Swapping side chains on a minibinder for serine acetyltransferase

Target, a bacterial serine acetyltransferase: MLTIYRIAHLLARARIPLLPRLLYMFNRIVFSIVLPPTSIVGRDVLFGYSGLGIVVHARCKIGDRVNIGPHVTLGGRAGLSGVPEIGDDVLIGSGAKILGPVRIGNGARIGANAVVLQDVPAGATAVGIPARVRGGQAGRVPSTDGLDSSTQVDNEVSDLN

Starting binder, 90 residues: SDADDFKRLMKLMMEMMKKGAEFRKLAEQLMAADEQYAATDSKKEKRRLRRRIRRLRRRIARIKRQIRRVFIRIIRQIIRMIRRRLRRNQ

Folding the sequences together gives this model.
Amino acid sequence: MLTIYRIAHLLARARIPLLPRLLYMFNRIVFSIVLPPTSIVGRDVLFGYSGLGIVVHARCKIGDRVNIGPHVTLGGRAGLSGVPEIGDDVLIGSGAKILGPVRIGNGARIGANAVVLQDVPAGATAVGIPARVRGGQAGRVPSTDGLDSSTQVDNEVSDLN
Amino acid sequence: SDADDFKRLMKLMMEMMKKGAEFRKLAEQLMAADEQYAATDSKKEKRRLRRRIRRLRRRIARIKRQIRRVFIRIIRQIIRMIRRRLRRNQ
């Protein structure tokens, strides 16, 4: 999955028509991921279960070492022109919705099924519907949030990247 | 012939769709098993779930390899069809 996106991204940057769209559609049909070639995805990003149910907006930016659970949406919000920007070392729980022109700071953690409609400072935690932000220290990532090994147990599932 | 090329491509596309469906089914089963493993305190149940998770992961690895092979065959078939068309135009 991720390897096919990387190829599609490079081809789109080279302005090759059609082929990036075909690779994008292949990922969408086979893996149930919406990951447009024009999105920006950093290094060492993990898409849970090969991206199952994940939707990323074409203009989204995702930093390095981000872990994204299944069924996460990074999308726009009606009436607003911006889309999410995700920093480095972010953990996004299964089913979370991050919508609109929001910035997710480095090391932030997003709870499962949270609906994030506001910026999340570096190191902070956002949970609930609508998400409420707690804590925040630049660069700190707590090691014992419930997103530890159980969220990352699918490293084999991401091998098709 | 063009009809034969089209039939081969459609057969490969149908095979890919079937394998994609199998992958998605296994991925959902693995996700559910991971959740059950995290939720249970029983050592006996954790051991049972660990074996099931291991089997699911092996099946997923296998289906992912099969998907890669079918993808390569689709690309090769498309290249063959393009080369045949270019030869006719020369």

The site combined a greasy helical patch on the target (L23, F26, I29, V30, F31) with loops bearing S32, Y49, S50, L52, P70 and H71. The binder's first helix ran across both, while its second reached the patch and the target's D154 and L160. Every structure and binding effect here was computed, and none was measured. Each variant was built on, and compared with, the best design so far, called the incumbent.

Variant 1. As a result of A27L, predicted affinity was neither gained nor lost. Alanine on the binder's first helix had only grazed the target's Y49 and L52. Leucine packed against both, but the added greasy contact brought no clear benefit, and the starting design stayed.

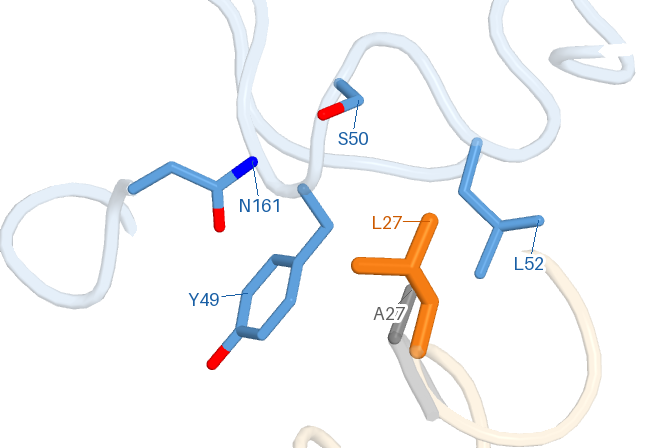
A27L beside target Y49, S50 and L52, with the old side chain gray, the new one orange and target residues blue. Only one of the repeated predictions is pictured each time, with dashes for its possible hydrogen bonds; the discussion ignores those that don't recur across predictions.

Variant 2. With the incumbent as the baseline, G20D sharply lowered predicted affinity. The first-helix glycine had just brushed the target's V30, and the variant had no dependable pose. Aspartate probably forced bulk and charge against a nonpolar surface.

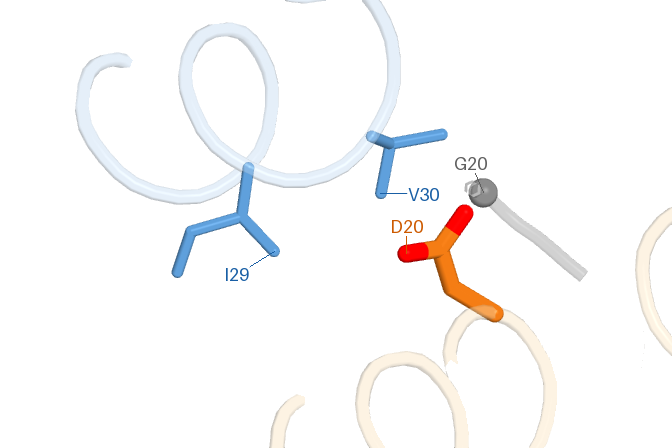
G20D near target I29 and V30.

Variant 3. The pairing of M16R and R24F greatly weakened predicted affinity. Binder M16 had rested on the target's F26 and V30, while R24 had hydrogen-bonded to the backbone of I29 and V30. No reliable pose emerged. A charge on the greasy patch or the loss of a hydrogen-bond donor could have been responsible.

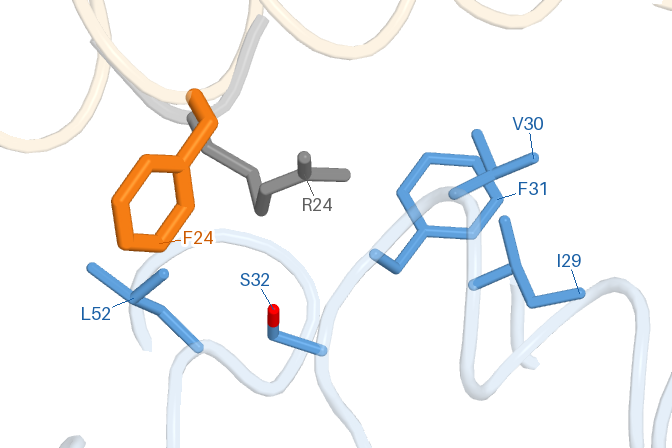
R24F laid onto the earlier design's pose, near target I29, V30, F31 and S32.

Variant 4. With D34L, the binder's modelled hold loosened. This first-helix aspartate had hydrogen-bonded to the target's Y49, though it lay near the like-charged D154. The variant could not be placed with confidence, but the hydrogen bond, which leucine cannot make, may have outweighed any repulsion.

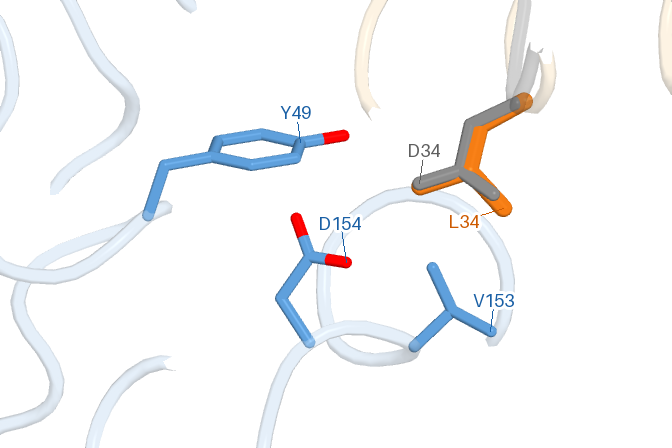
D34L laid onto the earlier design's pose, near target Y49 and D154.

Variant 5. As a result of A27K, predicted affinity was lost. Alanine had sat lightly by the target's Y49 and L52, and lysine left the pose uncertain. Its charged tip may have found too few partners to repay partial burial.

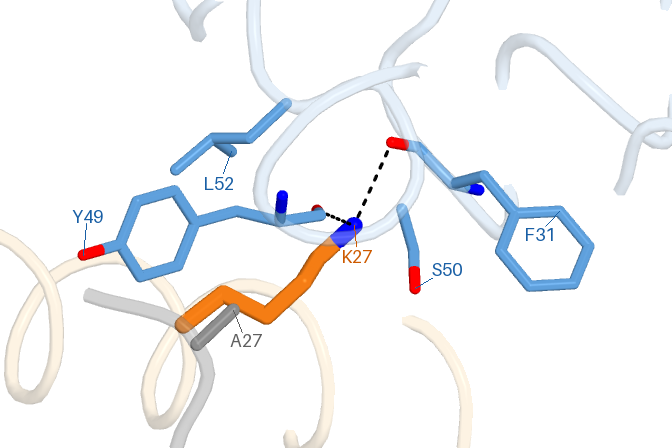
A27K near target F31, Y49, S50 and L52.

Variant 6. Against the incumbent, A27G lowered predicted affinity and gave no trustworthy pose. Glycine removed the methyl group that had grazed the target's Y49 and L52, and it may also have made the helix less stable.

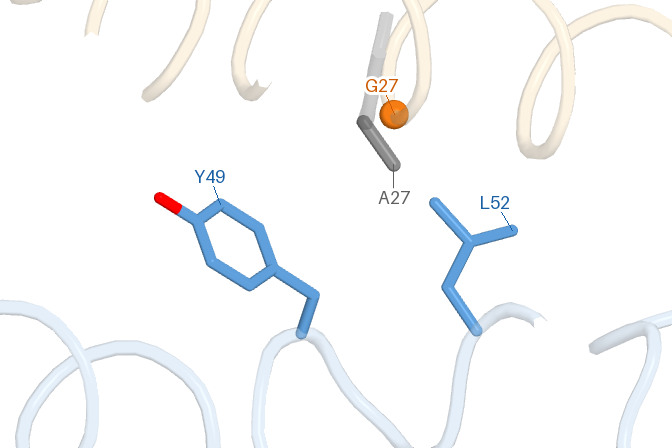
A27G near target Y49 and L52.

Variant 7. M16A greatly improved predicted affinity. Methionine had packed against the target's F26 and V30, which alanine only skimmed. On the binder's second helix, however, I67 gained contact with the target's F26 and F31, and F71 reached I4. Trimming one side chain apparently let others settle onto the patch. This design became the incumbent.

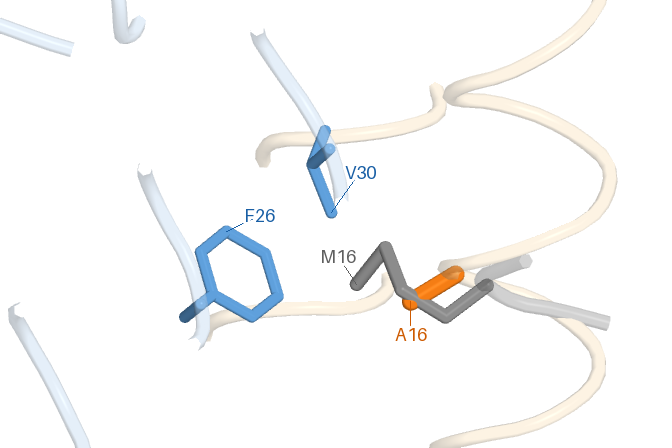
M16A beside target F26 and V30.

Variant 8. With A16R, the predicted hold loosened drastically, and no firm pose remained. Alanine had been barely in reach of the target's F26 and V30. A long, charged residue probably suited this tight, greasy spot poorly, which suggests that arginine here could have been enough to sink variant 3.

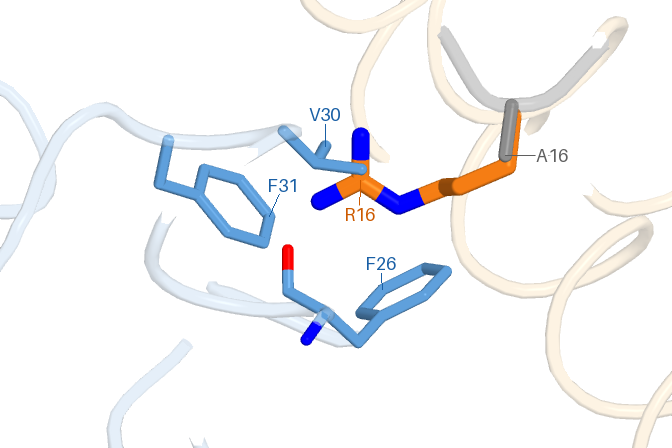
A16R laid onto the earlier design's pose, near target F26, V30 and F31.

Variant 9. As a result of A27R, predicted affinity was gained. Where alanine had hardly touched the target, arginine hydrogen-bonded to S32 and the backbone of F31, Y49 and S50, and packed against F31, Y49 and L52. Binder M17 picked up the target's I29, while binder R24 gave up its backbone bonds and its contact with S32. Arginine's flat guanidinium group can donate hydrogen bonds over a wider span than lysine's amine, which may explain their different fates. The swap was kept.

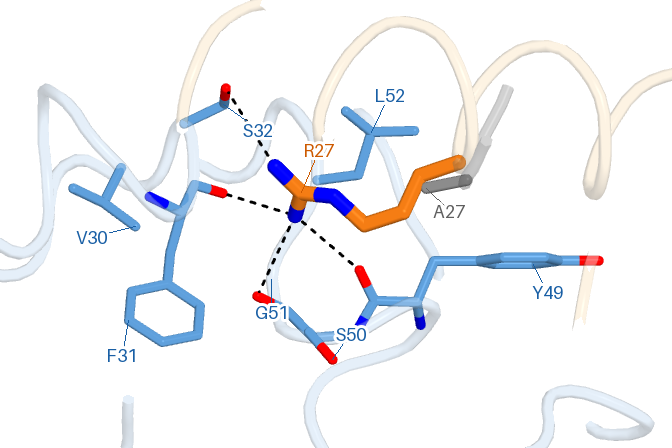
A27R among target F31, S32, Y49, S50 and L52.

Variant 10. With the incumbent as the baseline, M31L raised predicted affinity and was carried forward. The first-helix methionine had packed against the target's Y49, P70 and H71, whereas leucine kept only Y49 and P70. The contacts did not explain the gain, though leucine has less flexibility to lose on binding.

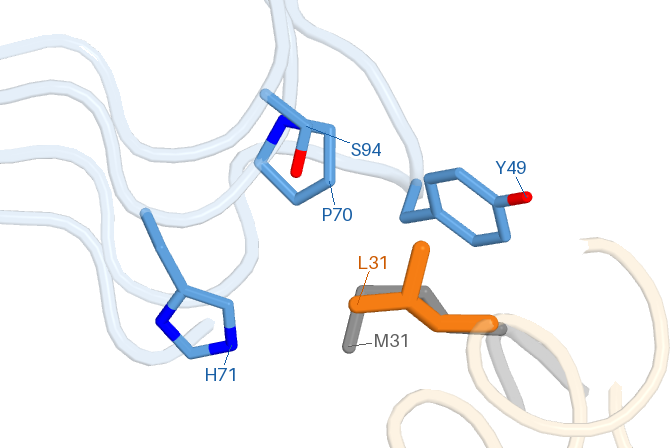
M31L beside target Y49, P70 and H71.

Variant 11. F23H together with L31M weakened predicted affinity. Binder F23 had lain against the target's F31 and S50. Histidine kept F31 and hydrogen-bonded to the V30 backbone, but lost S50, while the restored methionine regained H71. Because L31M undid a favorable swap, the decline could not be pinned on histidine.

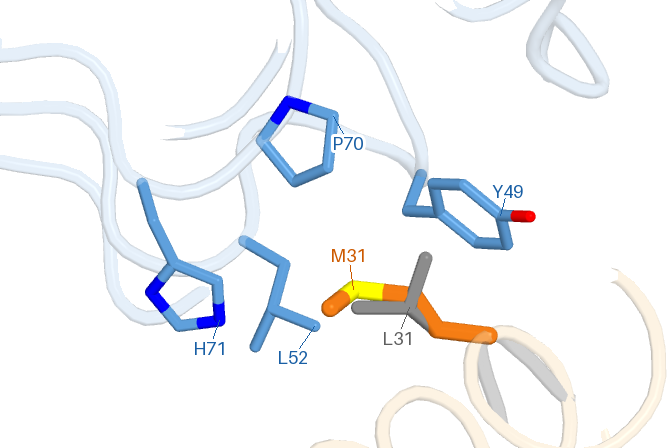
L31M near target Y49, P70 and H71, with the old binder laid onto the new pose.

Variant 12. With L9F and I75M, the modelled hold tightened. Neither original residue had touched the target consistently. Now F9, on the first helix, packed against the target's L22, and M75, on the second, against L23. Longer reach seemed to extend the greasy interface, although neither swap was tested alone. Both joined the incumbent.

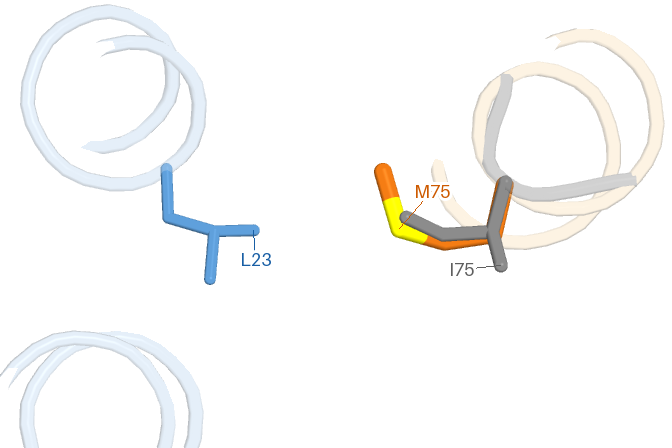
I75M near target L23, with the old binder laid onto the new pose.

Variant 13. As a result of F23Y, predicted affinity was lost. Tyrosine still leaned on the target's F31 and replaced packing against S50 with a hydrogen bond, but binder I67 lost contact with F31. As with histidine, a more polar ring may have fitted this spot less well despite a new bond.

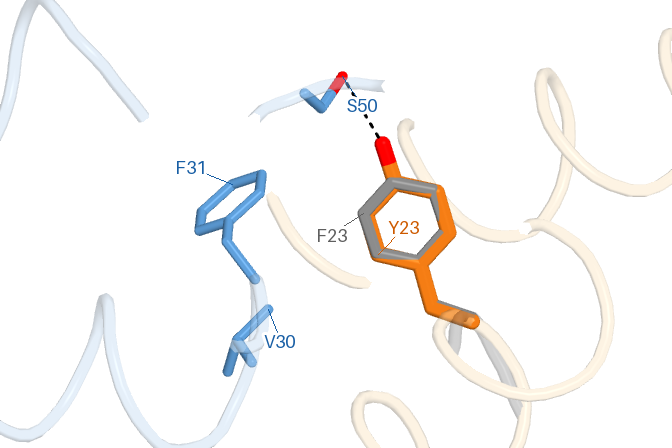
F23Y beside target V30, F31 and S50.

Variant 14. E35D with R68S kept predicted affinity near baseline, so the incumbent stood. Binder E35 had grazed the target's S94, and R68 had rested on L160. Neither shorter replacement made a lasting contact, suggesting that these peripheral interactions counted for little.

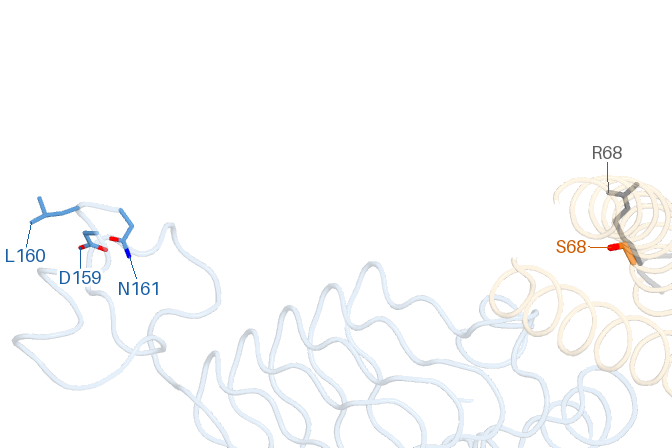
R68S near target D159, L160 and N161.

Variant 15. R27Y severely weakened predicted affinity. Tyrosine packed against the target's Y49 and S50 and hydrogen-bonded to S50, but arginine's network spanning F31, S32, Y49 and S50 was gone. Binder R24 recovered its bond to the target's I29 backbone, while I67 slipped off F31. A rigid ring was probably a poor shape for this opening.

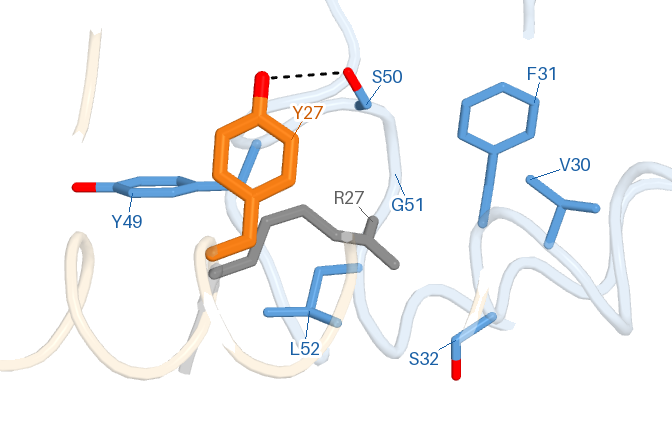
R27Y among target F31, S32, Y49, S50 and L52.

Variant 16. With R27L, the predicted hold loosened. Leucine packed against the target's Y49 and L52, as in variant 1, but could offer none of arginine's hydrogen bonds. Binder R24 again bonded to the target's I29 and V30 backbone, apparently without making up the difference, and I67 lost F31. A swap that was neutral against alanine was thus costly against arginine.

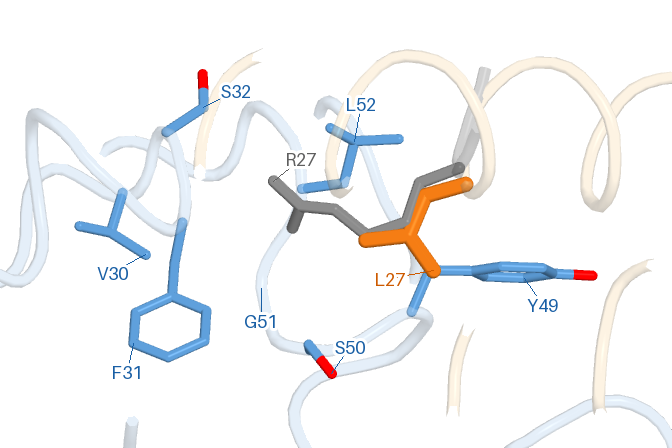
R27L among target F31, S32, Y49, S50 and L52.

Variant 17. As a result of A16G, predicted affinity was lost. Alanine had lightly touched the target's F26, I29 and V30, while glycine brushed only V30. Smaller was better only up to a point, perhaps because the methyl group both filled the gap and steadied the helix.

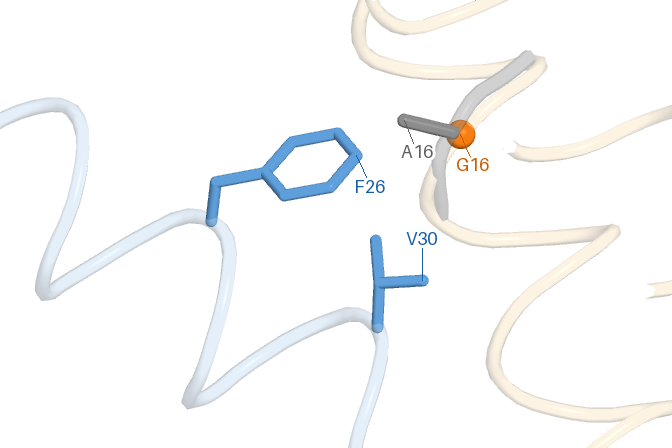
A16G beside target F26 and V30.

Variant 18. With the incumbent as the baseline, R27M lowered predicted affinity. Methionine lay against the target's Y49 and L52 without arginine's hydrogen bonds. Once more, binder R24 returned to the target's I29 backbone and I67 left F31. A long, flexible side chain seemed insufficient without arginine's head group.

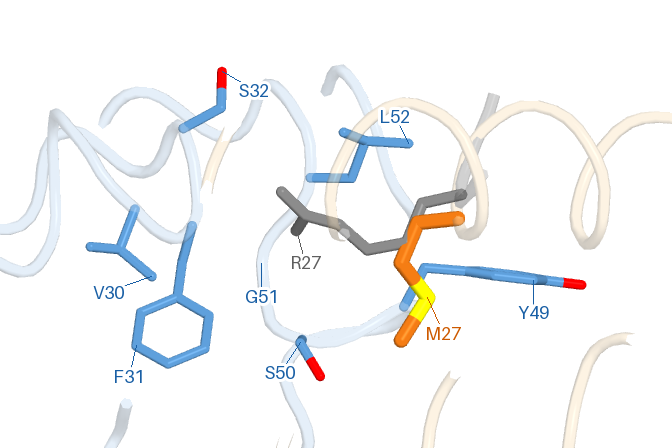
R27M among target F31, S32, Y49, S50 and L52.

The best design overall was variant 12, carrying L9F, M16A, A27R, M31L and I75M. It had a confidently modelled interface and was predicted to bind far better than the start.

Final binder: SDADDFKRFMKLMMEAMKKGAEFRKLREQLLAADEQYAATDSKKEKRRLRRRIRRLRRRIARIKRQIRRVFIRIMRQIIRMIRRRLRRNQ

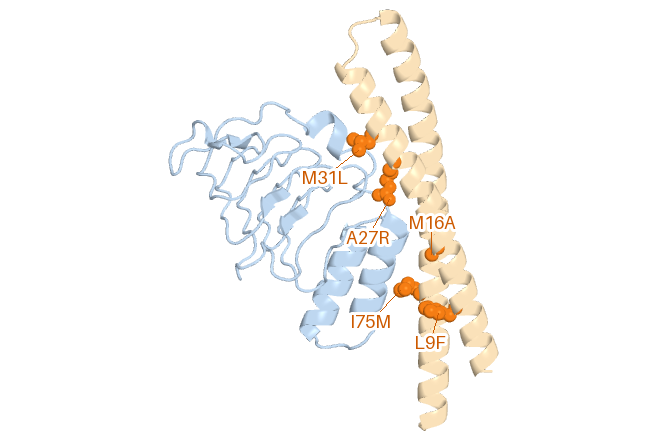
The whole final complex, with the target pale blue, the binder pale orange and side chains that differ from the start as orange spheres.

For this target, the predictions favored broad nonpolar cover of the helical patch. Binder F9 and I78 met the target's L22, M75 and F71 met L23, M17 met I29, and I67, F71 and I74 gathered around F26. Small residues suited the closest approach, with alanine preferred at binder position 16 and glycine over aspartate at 20, while position 23 did best with phenylalanine against the target's F31.

At the loops, the predictions favored arginine at binder position 27, bonding to the target's S32 and nearby backbone. Around the target's Y49, they favored leucine at 31 for packing and aspartate at 34 as a hydrogen-bond partner. They argued against charge or excess bulk facing the target's F26 and V30, glycine at binder positions 16 or 27, a polar ring at 23, and trading the polar contacts at 27 or 34 for greasy side chains.